The starting design was a 124-residue nanobody with no convincing place to sit on its target, prophage P1 protein 11, a phage transcription regulator from Listeria. When the two were modelled together, no reliable arrangement emerged. Every structure and every rise or fall in binding described here was computed, and none was checked by experiment.

Target sequence: MNDHELIFERLYFLLRERNLTMNRLATLSGLRQSTLSSLEARPTGVPKADTIRLICQALEISVHEFLDFPPYNEVER

Starting nanobody: EVQLVESGGGLVQPGGSLRLSCAASGRITGILEMGWYRQAPGKGRELVAGIGPATGLKGYADSVKGRFTISRDNAKNTLYLQMNSLRPEDTAVYYCAFRRFGQFSDDPDDYLYWGQGTLVTVSS

Residues are numbered sequentially along each chain, without an antibody numbering scheme. CDR1, CDR2 and CDR3 are the nanobody's binding loops. A script chose the mutations and applied each set to the best design so far.

Trial 1 introduced G52F in CDR2, and with it the binder was expected to bind far more tightly. The complex now had a credible pose, with the new phenylalanine resting against the target's E9, Y12 and F13, which lie along one face of a helix. Glycine has no side chain to offer such a surface. A phenyl ring can nestle against both aromatic residues and the carbon stem of the glutamate, which probably gave the loop an anchor. G52F was carried forward.

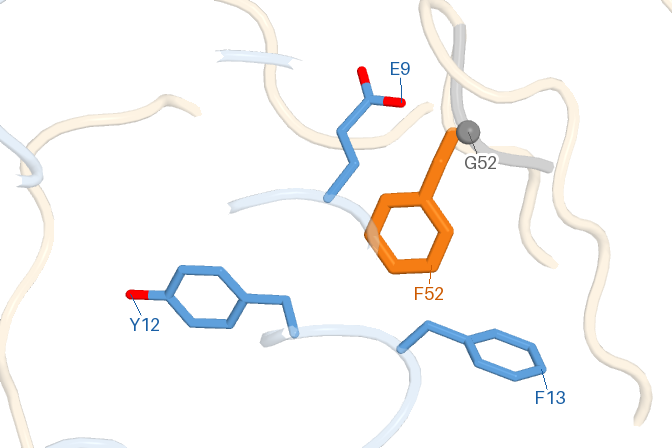
G52F beside target residues E9, Y12 and F13, with the old residue in gray, the new side chain in orange and the target's residues in blue. Only one of the repeated predictions is pictured each time, with dashes for its possible hydrogen bonds; the discussion ignores those that don't recur across predictions.

Trial 2 combined L32I and E33D in CDR1, and the prediction amounted to a large setback. The binder's L32 had leaned on the target's E9 and Y12, while its neighbor E33 had formed a salt bridge with the target's R16. After the mutations, the binder could no longer be placed reliably. Both swaps look mild, but isoleucine branches closer to the backbone than leucine, and aspartate reaches one carbon less far than glutamate. Either could have spoiled the fit, and both were dropped.

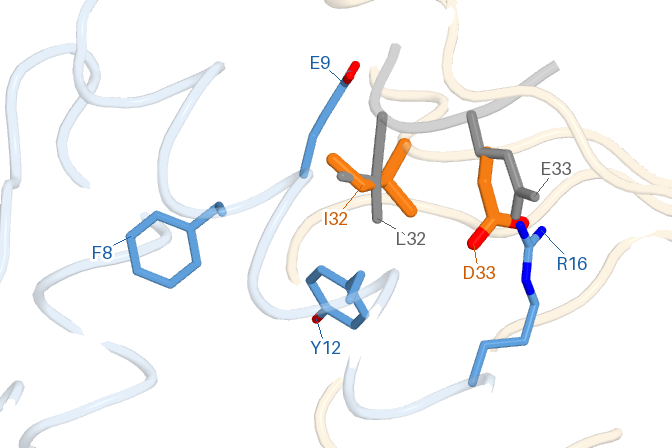
L32I and E33D, with the target's F8, E9, Y12 and R16.

Trial 3 paired T55S in CDR2 with F101R in CDR3, and predicted binding went up. Serine preserved threonine's backbone and side-chain hydrogen bonds to the target's E9 and its contact with F69, though it no longer reached L6. At binder position 101, phenylalanine had lain against the target's E5 and F8. Arginine lay along E5 and E9 instead and formed a salt bridge with E9.

A positive side chain suits this acidic stretch of helix, and that may have outweighed the loss of a hydrogen bond from the binder's G102 backbone to the target's E40. The trial could not divide the credit between the mutations. Both were kept.

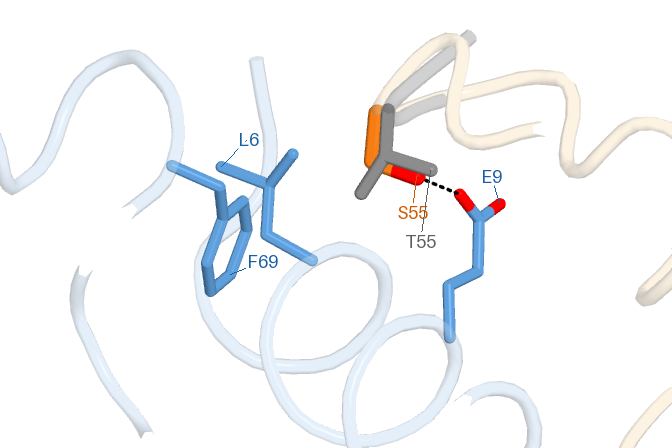
T55S, with the target's L6, E9 and F69.

In trial 4, G59Q in CDR2 was likely an improvement, according to the prediction. Glycine had only grazed the target's F13. Glutamine settled against both F13 and R16 and made a hydrogen bond to the backbone of F13. Its length and polar tip seem to have put unused space to work, extending the interface along the helix that the binder's F52 already held. G59Q joined the design.

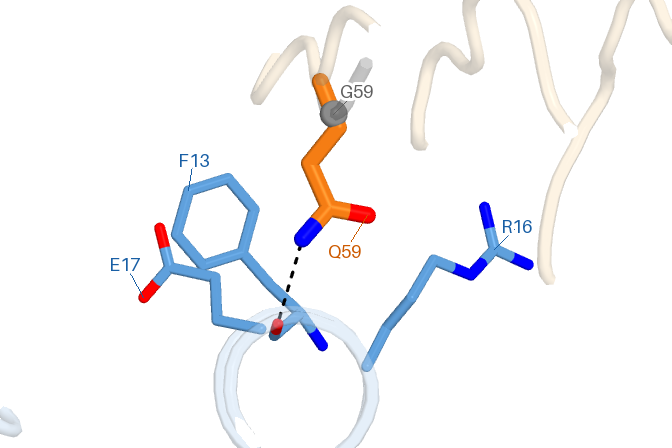
G59Q, with the target's F13, R16 and E17.

Trial 5, R100K with L112A in CDR3, was a computed gain for binding. Neither position made lasting contact with the target before or after, so the contacts do not explain the result. An indirect effect on the shape of the loop is possible. Both mutations were carried forward.

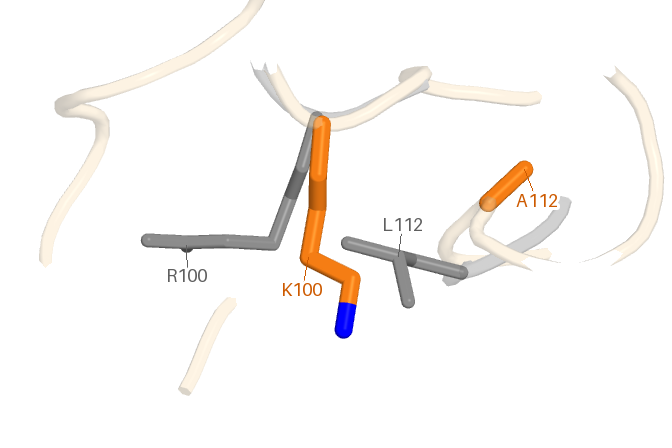
R100K and L112A, with no target residue near enough to be drawn.

With A54N introduced in CDR2 in trial 6, the binder's predicted affinity fell. Alanine had engaged the target's E9 through a backbone hydrogen bond. Asparagine retained that bond, and its side chain touched and hydrogen-bonded to both E5 and E9. Elsewhere, however, the binder's R101 lost its salt bridge with E5 and its close fit against E9, and the binder's F104 lost touch with the target's L36. The asparagine may have competed for glutamates that the arginine was already using, a reminder that new contacts can come at the expense of old ones. Alanine stayed.

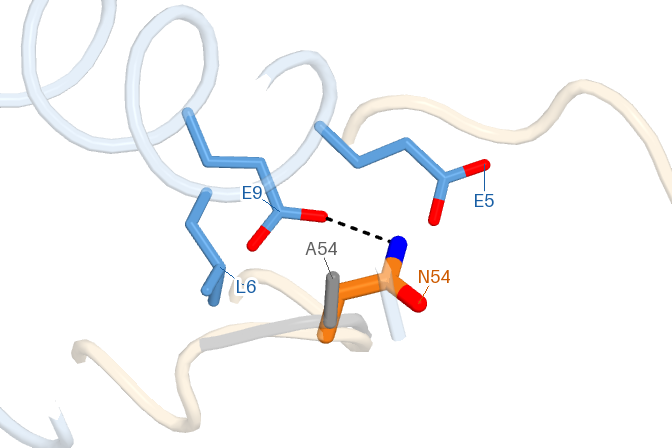
A54N, with the target's E5, L6 and E9.

Trial 7 brought L57E in CDR2 and F104W in CDR3, and with them the binder was expected to bind less tightly. Leucine had been tucked against the target's R10, F13 and F69. Glutamate made a salt bridge with R10 and still met F69, but gave up F13.

At position 104, tryptophan covered the same target residues as phenylalanine (M22, N23, L36 and S37) and also reached Q33. It gained a hydrogen bond to N23 while losing the backbone bond to E40. The binder's A54 and R101 picked up contacts too. Placing a charge on a largely nonpolar patch may have been costly, or the larger ring may have strained CDR3. Neither mutation was kept.

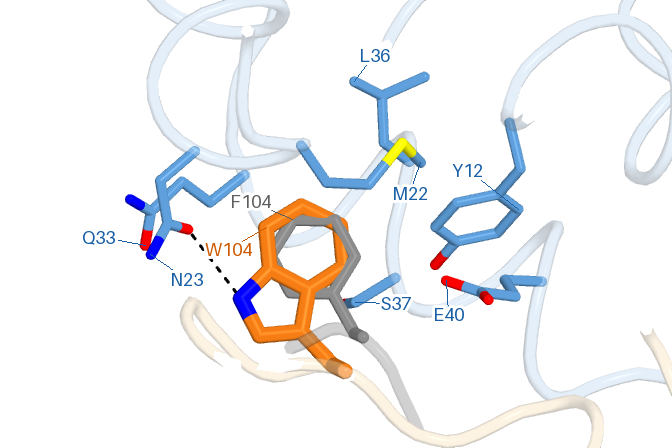
F104W among the target's Y12, M22, N23, Q33, L36, S37 and E40.

For trial 8, Q103G and S105G in CDR3, the computed verdict was a neutral change. The binder's Q103 had only brushed the target's E40, and glycine did the same. The faint contact between binder position 105 and the target's Y12 disappeared. So did a hydrogen bond that the binder's Q59 had by then formed with the target's R16, at no evident cost. Neither deleted side chain appeared to contribute much, and the best design so far was unchanged.

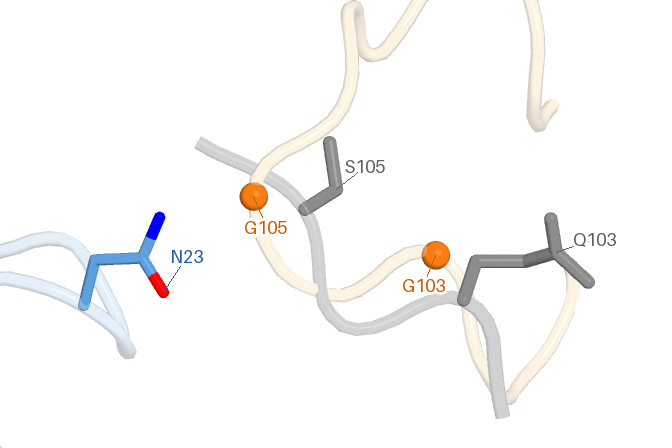
S105G and Q103G, with the target's N23.

Trial 9 tested S105T, and predicted binding stayed put. Serine had just skimmed the target's Y12, and threonine made no consistent contact at all. There was apparently little to lose here and nothing for the extra methyl group to grip. The mutation was not adopted.

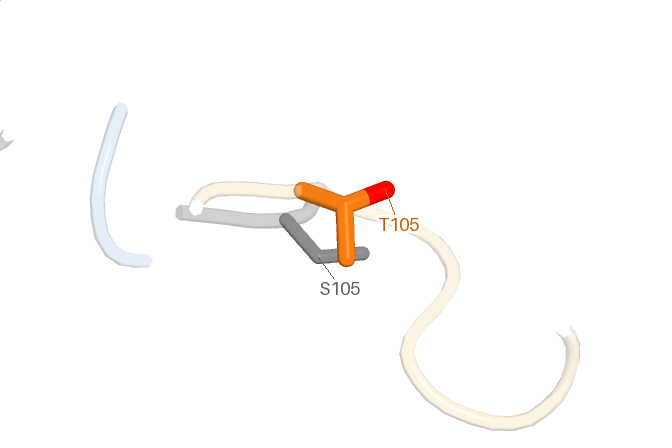
S105T, with no target residue close enough to appear.

In trial 10, Q103G with P108L in CDR3 was predicted to be a wash. Position 103 again stayed in marginal contact with the target's E40, while binder position 108 had no regular partner as either proline or leucine. Adding a glycine and removing a proline can both loosen a loop, but any such effect did not show in the outcome. Both were left behind.

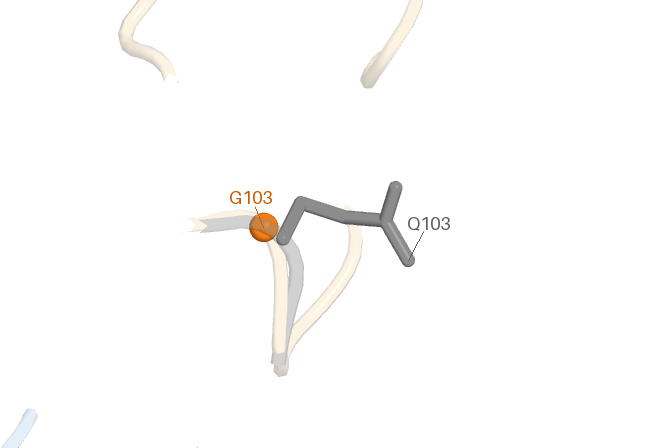
Q103G, with no target residue within drawing range.

Trial 11, R99Y in CDR3, was a large loss for modelled binding. The binder's R99 had sat close to the target's R16, one positive charge beside another, and tyrosine replaced that apparent repulsion with direct contact. But the whole pose shifted. The binder's A54 and S55 lost their backbone hydrogen bonds to the target's E9, and its L32 came away from E9 as well.

New contacts appeared, from the binder's S55, G102 and Y111 to the target's M1, E40 and T21 respectively, but they evidently did not compensate. The arginine may help maintain the geometry that presents CDR1 and CDR2 to E9, however awkward its charge looks locally. R99 was retained.

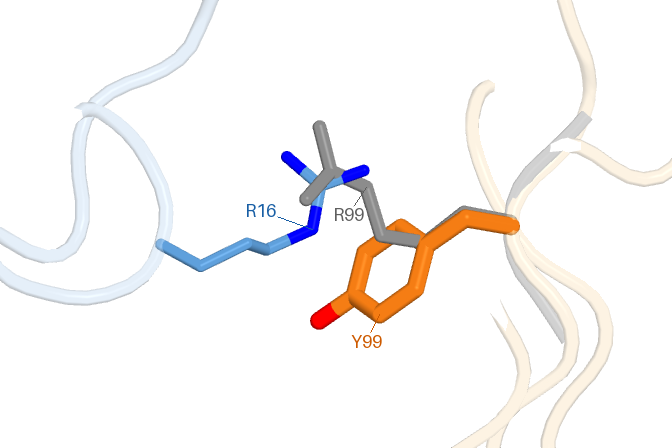
R99Y and the target's R16, with the old binder laid onto the new pose.

With G30N introduced in CDR1 in trial 12, computed affinity held steady. Neither glycine nor asparagine engaged the target in any lasting way, which suggests that this part of the loop lay outside the working interface. The design kept its glycine.

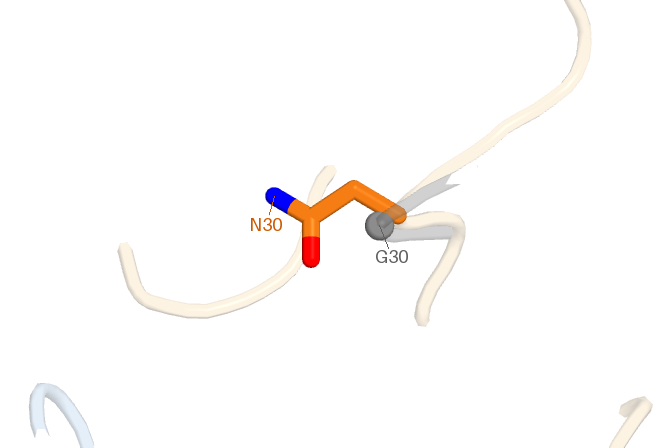
G30N, with no target residue near enough to show.

Trial 13 combined Q103G and D106Q in CDR3, and the binder was expected to bind about as tightly as before. Glycine at 103 lightly touched the target's Y12 and E40. The binder's D106 had rested on the target's T21 and hydrogen-bonded to N23, and glutamine did neither. The hydrogen bond from the binder's Q59 to the target's R16 also went. These polar contacts seem to have been dispensable, perhaps because water can satisfy the same groups. The pair was not carried forward.

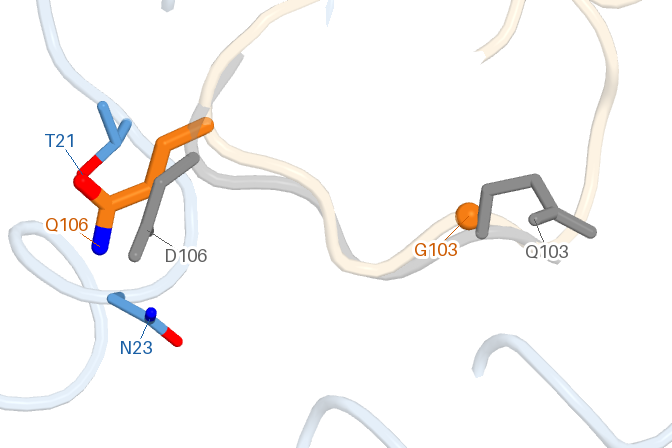
D106Q and Q103G, with the target's T21 and N23.

For trial 14, L32I in CDR1 with L57H in CDR2, the prediction came to a major setback. Isoleucine still met the target's E9 and Y12, but histidine lost leucine's hold on R10, F13 and F69. The binder's S55 also left the target's F69, its Q59 lost the hydrogen bond to R16, and its R101 no longer lay against E5. Fresh contacts from the binder's R99, G102 and D106 did not make up the difference. The more polar histidine is a tempting culprit, but this trial could not separate its effect from that of L32I. Both were discarded.

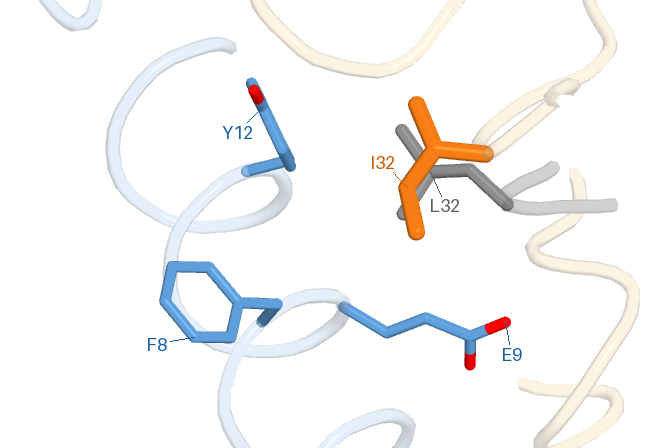
L32I, with the target's F8, E9 and Y12.

Trial 15 made L32I on its own, and predicted binding went down sharply. The residue touched the target's E9 and Y12 just as leucine had, and the losses appeared in the other loops. The binder's L57 parted from the target's R10, and its R101 lost both its close contact and its salt bridge with the target's E5. Branching next to the backbone may have nudged the surrounding loops out of position. L32I alone could therefore account for much of the damage in trials 2 and 14, leaving the separate effects of E33D and L57H unknown. Leucine stayed.

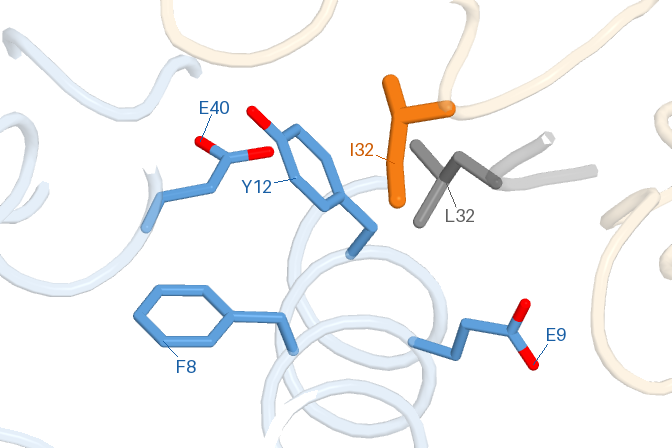
L32I, with the target's F8, E9, Y12 and E40.

Trial 16, Q59G with R101F, restored two starting residues and was likely a large setback, by the computed comparison. Glycine gave up everything glutamine had done at the target's F13 and R16. Phenylalanine returned to the target's E5 and F8, without arginine's salt bridges to E5 and E9. The binder's G102 regained its backbone bond to the target's E40 and its R99 touched Y12, while its L57 lost F69. The result agreed with trials 3 and 4, although it did not show which reversal cost more. Q59 and R101 remained.

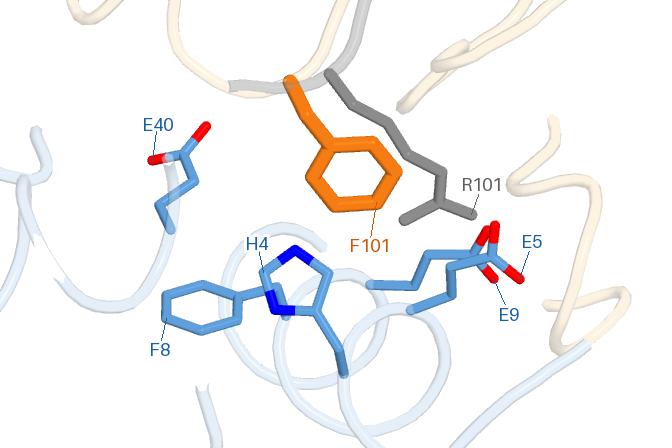
R101F, with the target's H4, E5, F8, E9 and E40.

Trial 17, S105L in CDR3, was binding-neutral in the prediction. Where serine had scarcely reached the target's Y12, leucine made real contact with M22 and N23, yet the added surface brought no clear benefit. With glycine, threonine and leucine all tolerated, binder position 105 seemed to have little influence. Serine was kept.

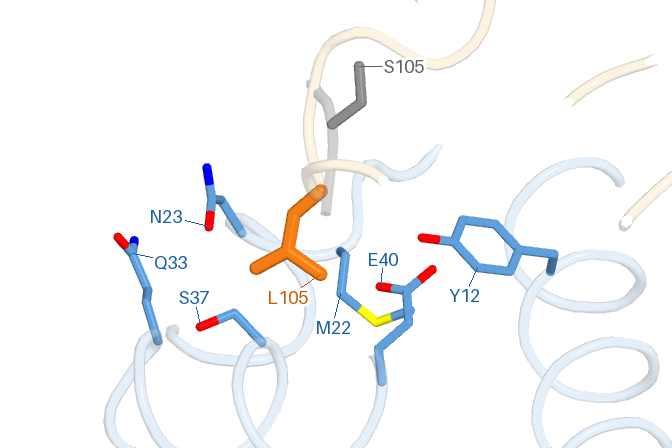
S105L, with the target's Y12, M22, N23, Q33, S37 and E40.

With R101N introduced in CDR3 in trial 18, the expected affinity fell. Arginine had stretched along the target's E5 and E9 and formed salt bridges with both. The shorter, uncharged asparagine reached neither and only brushed E40. Because this mutation came alone, it was the clearest evidence that arginine mattered here, probably through both its reach and its charge. R101 stayed.

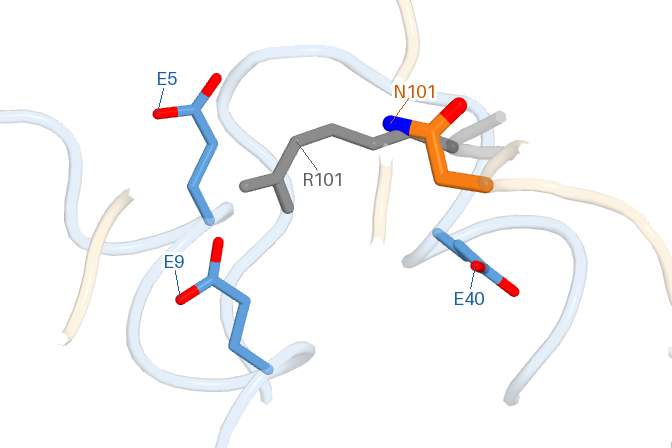
R101N, with the target's E5, E9 and E40.

The best design overall was the one produced in trial 5, carrying G52F, T55S, G59Q, R100K, F101R and L112A. It was predicted to bind far better than the starting nanobody, and its interface was modelled with confidence.

Final nanobody: EVQLVESGGGLVQPGGSLRLSCAASGRITGILEMGWYRQAPGKGRELVAGIFPASGLKQYADSVKGRFTISRDNAKNTLYLQMNSLRPEDTAVYYCAFRKRGQFSDDPDDYAYWGQGTLVTVSS

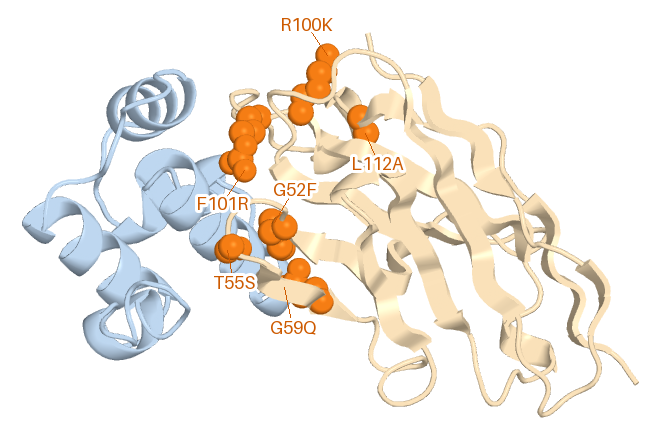
The whole final complex, with the target in pale blue, the binder in pale orange and the side chains that differ from the start as orange spheres.

The predictions favor a binder that grips the target's helix from E5 to R16, matching its acidic end, its aromatic middle and its basic end in turn. At the acidic end, they favor a long, positive side chain at binder position 101 to pair with the target's E5 and E9. Small residues at 54 and 55 sit alongside, with their backbones and the serine hydroxyl hydrogen-bonding to E9.

In the middle, they favor an aromatic ring at binder position 52 against the target's Y12 and F13, the single mutation that first gave a credible pose. Leucines flank it, at 32 against the target's E9 and Y12 and at 57 against R10, F13 and F69. At the basic end, the binder's Q59 spans the target's F13 and R16, its E33 supplies a negative partner for R16, and its framework residue L47 rests against the same arginine. The binder's F104 covers a second target patch formed by M22, N23, L36 and S37.

The predictions argue against isoleucine at binder position 32, asparagine at 54 or 101, and tyrosine at 99, even though that swap removes a pairing of like charges. Aspartate at 33, polar residues at 57 and tryptophan at 104 deserve caution, though each was tried only alongside another mutation. Positions 30, 103, 105, 106 and 108 tolerated the changes tried and offered no clear gain. Throughout, the predictions favor preserving the fit around the target's E9 and F13 over adding contacts that disturb it.